# Tuning a minibinder against SEC13 homolog B

The target is SEC13 homolog B, a protein transport protein from flowering plants.

Target sequence: MPAQKIETGHQDIVHDVAMDYYGKRLATASSDATIKIIGVGSGSQHLATLSAHRGPVWEVAWAHPKFGSLLASCSYDGQVIIWKEGNPNEWQQAHVFNDHKSSAGWWLGHH

Starting binder, 63 residues: SPNITIYIQDPLVPGPDGKLRIVYRAYFFYDDDDDDDDDDDPRLLGEKVVFYDDDGNRRVYYR

Modelled complex:
Amino acid sequence: MPAQKIETGHQDIVHDVAMDYYGKRLATASSDATIKIIGVGSGSQHLATLSAHRGPVWEVAWAHPKFGSLLASCSYDGQVIIWKEGNPNEWQQAHVFNDHKSSAGWWLGHH
Amino acid sequence: SPNITIYIQDPLVPGPDGKLRIVYRAYFFYDDDDDDDDDDDPRLLGEKVVFYDDDGNRRVYYR
């Protein structure tokens, strides 16, 4: 089964990647404090960079599509951010949790 | 700074029993573009696998 090489454009180590439930987009989490949204298919295409964390992002996850286009991210800055896509590839912070892993685990388990 | 490259496998087709087992597998690489001693071989940093178990539950495995 062929692997697809994805060059993310991040400026530091990538700690996590998550493919959406349709297999069309990746979210990548990096020590550069950003998340990138990358379209995949016949090639890779940068779609968005999410820049609100103040430290390395170590985990990222998509919600199930029945909840809409939502993404969760965790960072060493102590925050979990829930991102909501409004217009295509335009992401906004819908929720910010300031203490961290158990909130992310609960959210990911229920979405 | 070093380049970061991720390899993503496409989702697998259903197996002989009609169930999907692996949704994707991602490899995290460190690919140094200026290194005389490693001959441009990227360094594998880790692996993530997302799959459906036999009960149909979505699972994530990191290595």

The site spans the target's N-terminal strands and loops, roughly M1 to T28. The binder's first strand pairs with target Q4 and I6, while its other strands lie against target V14 to Y21. All structures and outcomes here are computed predictions, untested by experiment.

## 1. S1->I

Binder S1 is a loop residue with no steady target contact. The model estimates that S1->I diminishes binding. The mutant has no reliable pose, so contacts cannot explain why.

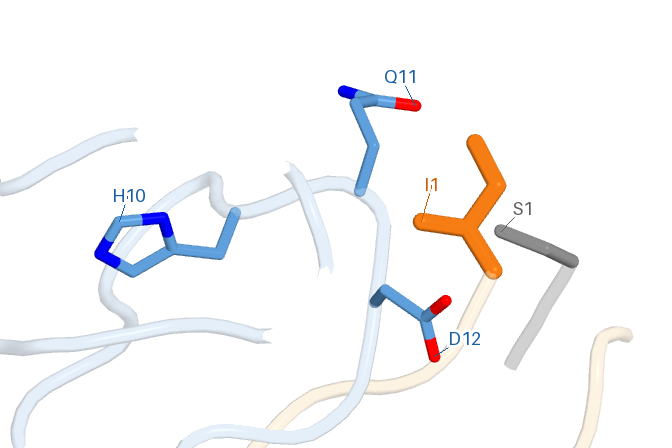
S1->I laid onto the earlier pose near target H10, Q11 and D12, with the old side chain gray, the new one orange and the target blue. In every panel, a dashed line is a polar contact in that particular model; the text counts only contacts that most of the models share.

## 2. I4->W, T5->I, F29->Y

In the binder's first strand, I4 packs against target I13 and V14, and T5 against target K5; second-strand F29 has no steady contact. Predicted binding after these changes is better than that of the starting design, and all are kept.

W4 forms backbone hydrogen bonds with target T8 and lies against target Q11, D12 and I13, while binder L45 gains target I13. I5 keeps the old contact and Y29 makes none. Longer strand pairing and a broad ring covering the loop may both help.

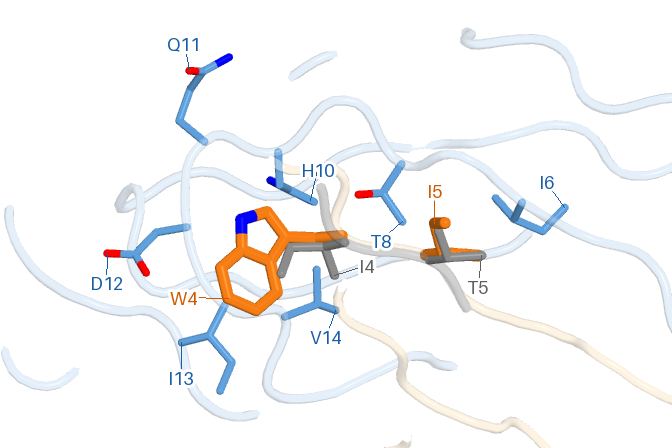
I4->W and T5->I beside target I6, T8 and H10 to V14.

## 3. I6->V, Y7->I, K48->S

Binder I6 pairs with target I6 and touches target T8 and V17. Binder Y7 rests on target A3 and K5. Third-strand K48 forms a salt bridge with target D16 and a hydrogen bond to the target's V17 backbone.

Together, these changes are a large predicted setback. No dependable pose emerges. Serine lacks lysine's charge and reach, a plausible cause, although the smaller first-strand side chains could also matter.

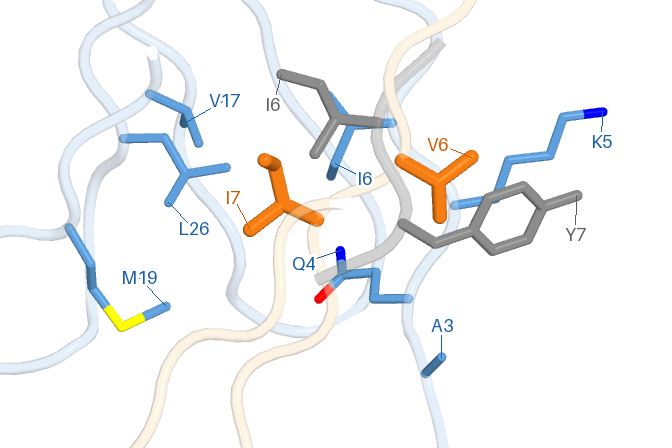
I6->V and Y7->I laid onto the earlier pose, near target A3 to I6, V17, M19 and L26.

## 4. Y7->E, I22->L, R58->E

Binder Y7 covers target A3 and K5, second-strand I22 grazes target M19, Y21 and G23, and fourth-strand R58 lies against target Y21. The takeaway is that predicted binding deteriorates sharply.

The model cannot place this mutant confidently. Adding acids to an already acidic binder may be costly, especially where arginine lay against an aromatic ring.

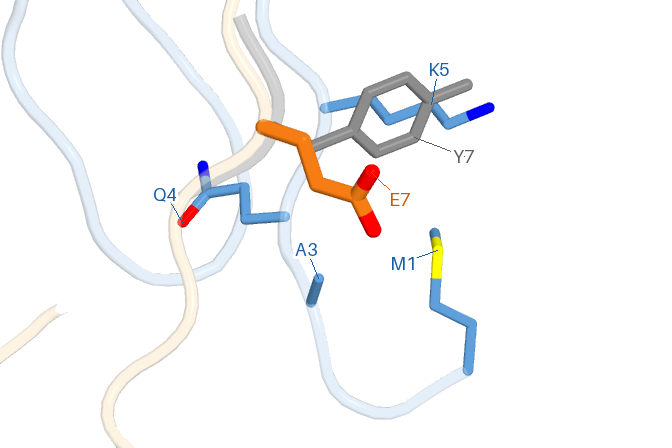
Y7->E near target M1, A3, Q4 and K5.

## 5. I5->L, K48->L

Binder I5 touches target K5, and binder K48 holds target D16 and V17. Against the best design so far, the mutant is predicted to be far weaker.

Its pose is uncertain. Leucine can supply neither of lysine's polar interactions, and the parallel with mutant 3 points toward K48, without isolating it.

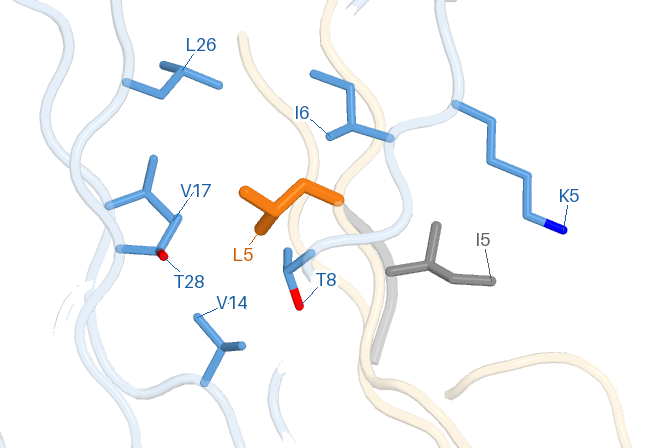
I5->L with target K5, I6, T8 and V17 among the surrounding residues.

## 6. Y7->A, Y62->A

Binder Y7 packs on target A3 and K5, while fourth-strand Y62 hydrogen-bonds to target D16. The model estimates that these changes reduce binding.

A7 only brushes target A3 to K5, and A62 has no steady contact. Alanine is probably too short at one or both positions.

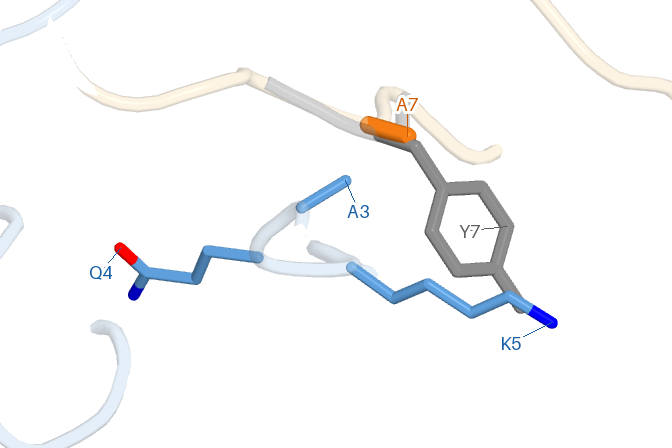
Y7->A opposite target A3, Q4 and K5.

## 7. Q9->A, D10->T, I22->L

Binder Q9 hydrogen-bonds to the target's M1 backbone and touches target A3. Binder D10 meets target M19, and binder I22 skims target M19, Y21 and G23. Predicted binding is on par with the best design so far, which stays unchanged.

A9 keeps the packing but loses the hydrogen bond, T10 still meets target M19, and L22 remains peripheral. Small gains and losses may cancel.

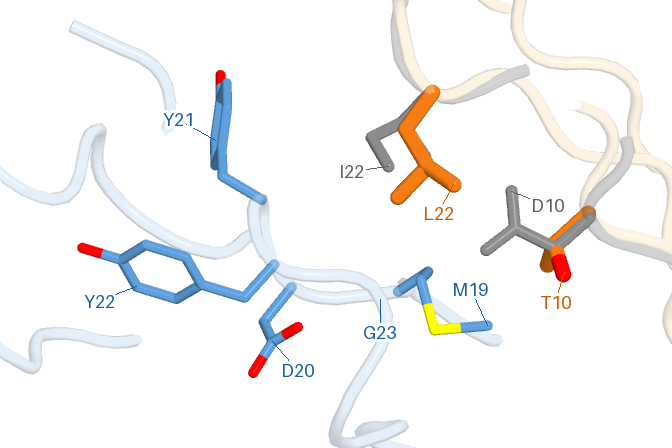
I22->L and D10->T beside target M19 to G23.

## 8. D10->T

Binder D10, in the first strand, packs against target M19. Introduced alone, D10->T is a predicted improvement and is carried forward.

T10 has the same partner, but an uncharged side chain with a methyl group plausibly suits greasy methionine better, and threonine favors strands. This suggests that Q9->A, I22->L or both offset the benefit in mutant 7.

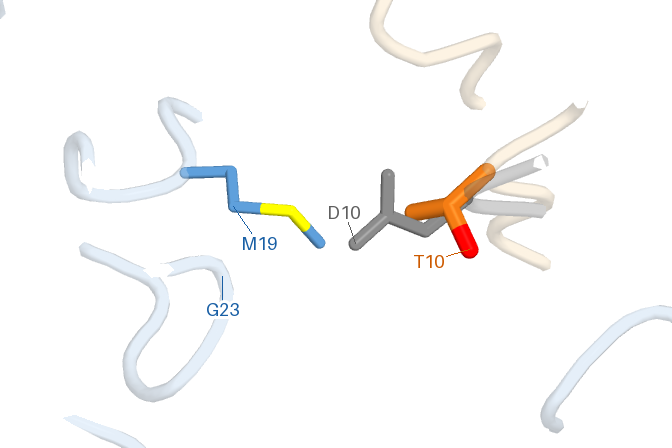
D10->T near target M19 and G23.

## 9. N3->T, Y7->E, I22->L

Binder N3, in a loop, and I22 currently lack steady contacts; binder Y7 lies on target A3 and K5. Here predicted binding holds steady, and the changes are not kept.

Binder E7 retains tyrosine's partners, T3 makes no steady contact, and L22 barely reaches the target. Binder I5 shifts from target K5 to target E7, which binder P2 releases. Tolerance of Y7->E and I22->L casts suspicion on R58->E in mutant 4, though the backgrounds differ.

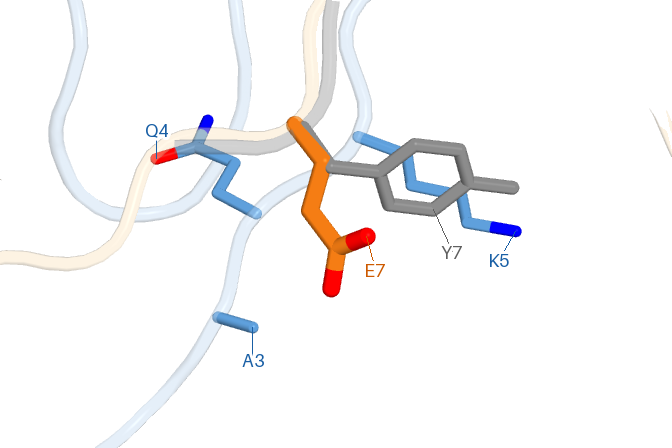
Y7->E alongside target A3, Q4 and K5.

## 10. P2->I, G15->L, Y27->R

Binder P2, in the opening loop, touches target E7; strand residues G15 and Y27 have no steady contacts. Compared with the best design so far, predicted binding is weaker.

None of the new side chains engages the target, though binder Q9 gains packing on target M1. Losing proline's contact, or the distinctive backbone geometry of proline or glycine, could be responsible.

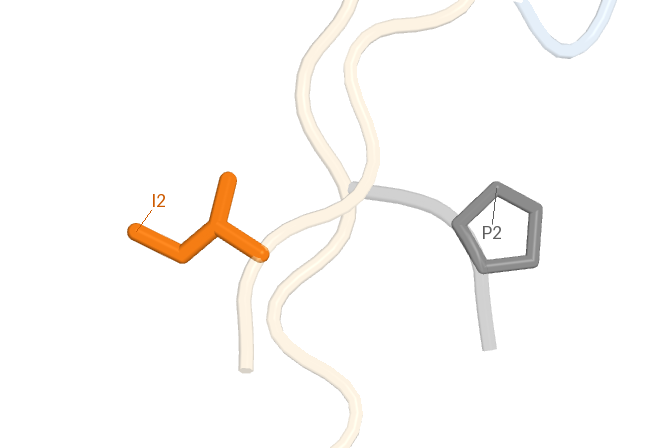
P2->I with the old binder laid onto the new pose and no target residue close enough to draw.

## 11. Y7->E, D31->R, Y62->W

Binder Y7 contacts target A3 and K5, loop residue D31 has no steady partner, and binder Y62 packs on and hydrogen-bonds to target D16. The model estimates that these changes boost binding, so all are kept.

R31 forms a salt bridge with target E7. Binder E7 preserves tyrosine's contacts, and W62 packs on target D16 without the hydrogen bond. Binder S1 also pairs with target G9, while some packing shifts or lapses. The new charge pair is an attractive but unisolated explanation.

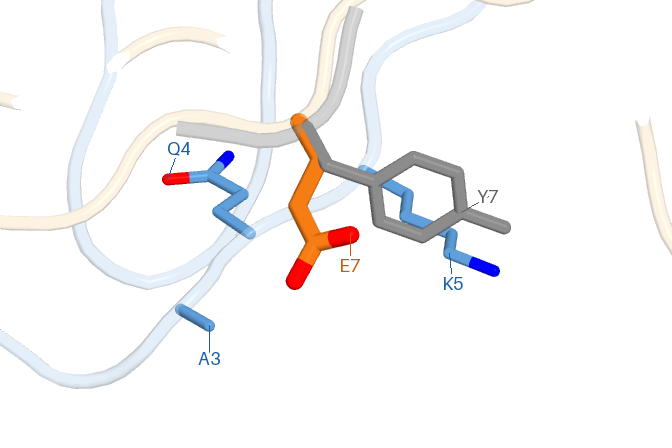
Y7->E facing target A3, Q4 and K5.

## 12. S1->N, I6->V, I8->H

Binder S1, I6 and I8 make backbone hydrogen bonds with target G9, I6 and Q4, respectively. Binder I6 also touches target T8, and binder I8 packs against target Q4, M19 and L26. Predicted binding is far worse than that of the best design so far.

No convincing pose is found. Polar histidine probably fits poorly against methionine and leucine, but I6->V, shared with mutant 3, is also suspect.

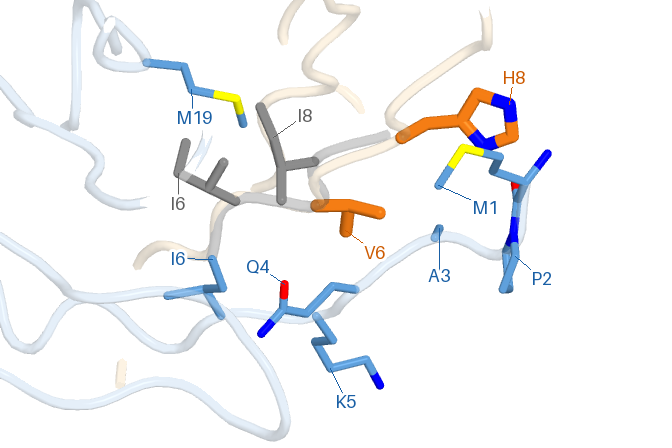
I8->H and I6->V near target M1 to I6 and M19.

## 13. W4->M, I8->F, F28->I

Binder W4 covers target D12 and I13, binder I8 meets target Q4, M19 and L26, and second-strand F28 spans target V14, D16 and V17. These changes are a major predicted setback.

M4 and F8 keep the backbone pairing and touch additional residues, but I28 reaches only target V14, and binder S1 loses its hydrogen bond. Lost aromatic coverage or crowding by F8 may outweigh the extra contacts.

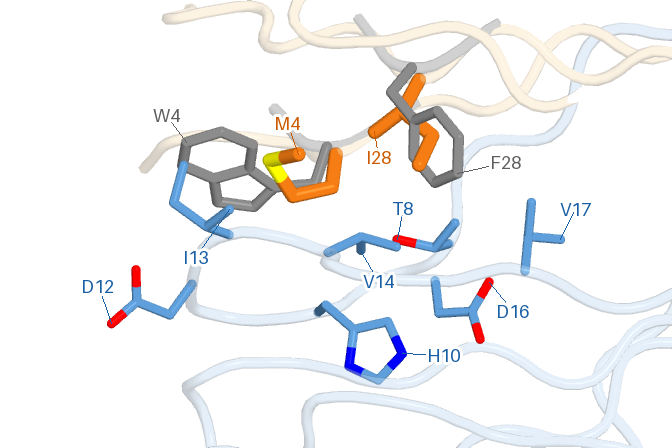
W4->M and F28->I around target T8, D12 to V14, D16 and V17.

## 14. P11->W, A26->V

First-strand P11 of the binder has no steady contact, and second-strand A26 only just reaches target V17. The upshot is that predicted binding improves, and both changes are kept.

V26 now packs on target V17, as does binder I6, and binder Q9 hydrogen-bonds to the target's M1 backbone. Valine plausibly fills a hydrophobic gap. W11 makes no steady contact, though removing proline could help the strand.

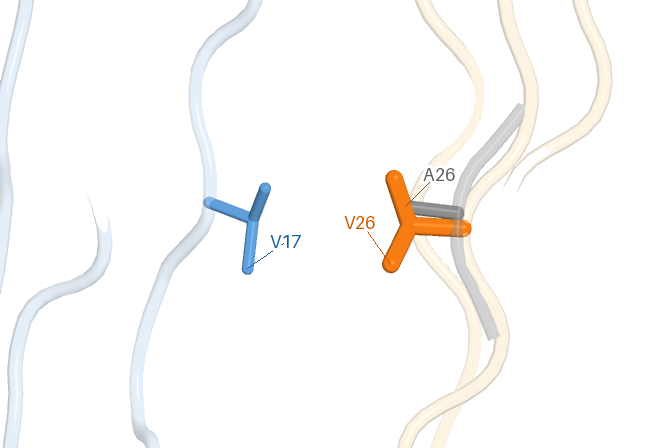
A26->V next to target V17.

## 15. E7->Y, Y24->F

Binder E7 lies on target A3 and K5. Second-strand Y24 packs against target A18 and M19 and hydrogen-bonds to the latter's backbone. Relative to the best design so far, predicted binding is much weaker.

The mutant cannot be positioned reliably. Earlier designs accommodate tyrosine at position 7, so the missing Y24 hydroxyl is the likelier cause.

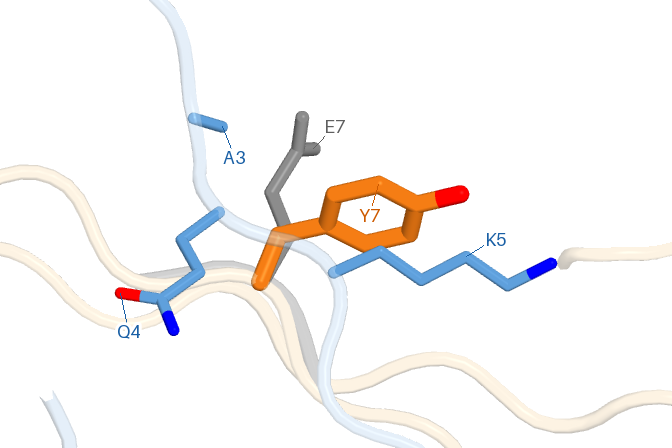
E7->Y by target A3, Q4 and K5.

## 16. E7->Q, Y24->H

Binder E7 again starts against target A3 and K5, and binder Y24 against target A18 and M19. The model estimates that these changes greatly diminish binding.

Again the pose is unresolved. Histidine can hydrogen-bond but may lack tyrosine's reach. However, both Y24 mutants also remove the binder's negative charge near target K5, so the effects remain entangled.

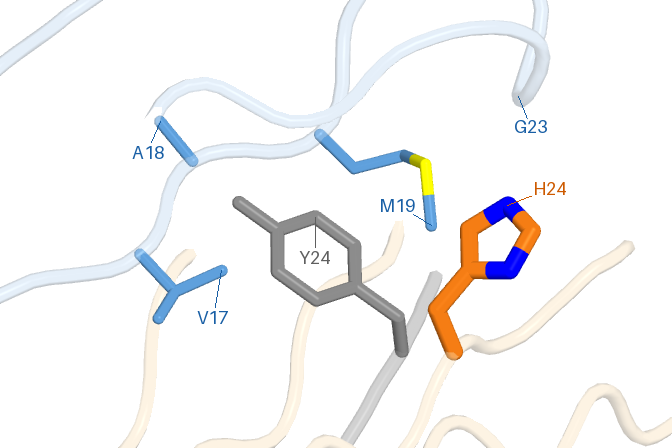
Y24->H near target V17, A18, M19 and G23.

## What this target wants from a binder

The best design overall is mutant 14, which has a confidently modelled interface and far better predicted binding than the start.

Final binder: SPNWIIEIQTWLVPGPDGKLRIVYRVYFYYRDDDDDDDDDDPRLLGEKVVFYDDDGNRRVYWR

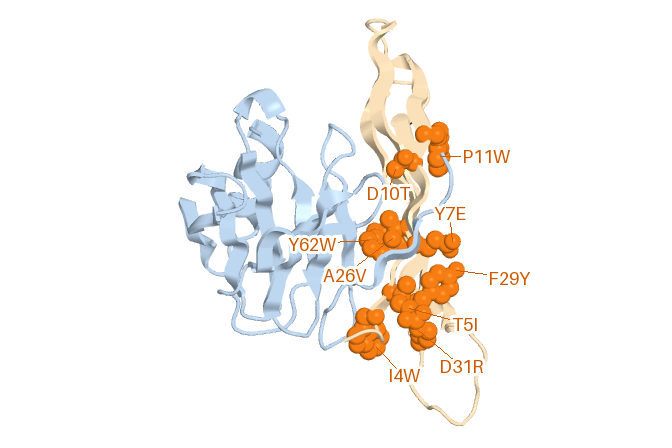
The final complex, with the target pale blue, the binder pale orange and side chains that differ from the start as orange spheres.

The predictions favor a first strand that pairs with the target backbone at M1, Q4, I6 and T8. Along it, they favor a broad ring at binder position 4 over target D12 and I13, isoleucines at 6 and 8 toward target V17, M19 and L26, and uncharged threonine at 10 against target M19. Binder position 7 accepts tyrosine or glutamate. On the second strand, binder V26 and F28 cover target V17.

Around this core, the favored design places binder K48 against target D16, R31 against target E7, R58 against target Y21 and Y24 against the target's M19 backbone, with an aromatic at 62 beside target D16.

The predictions argue against replacing binder K48 or Y24, making position 58 acidic, shrinking 6 or 28, or putting histidine or phenylalanine at 8. These cautions all come from combined changes, so each individual role remains an inference.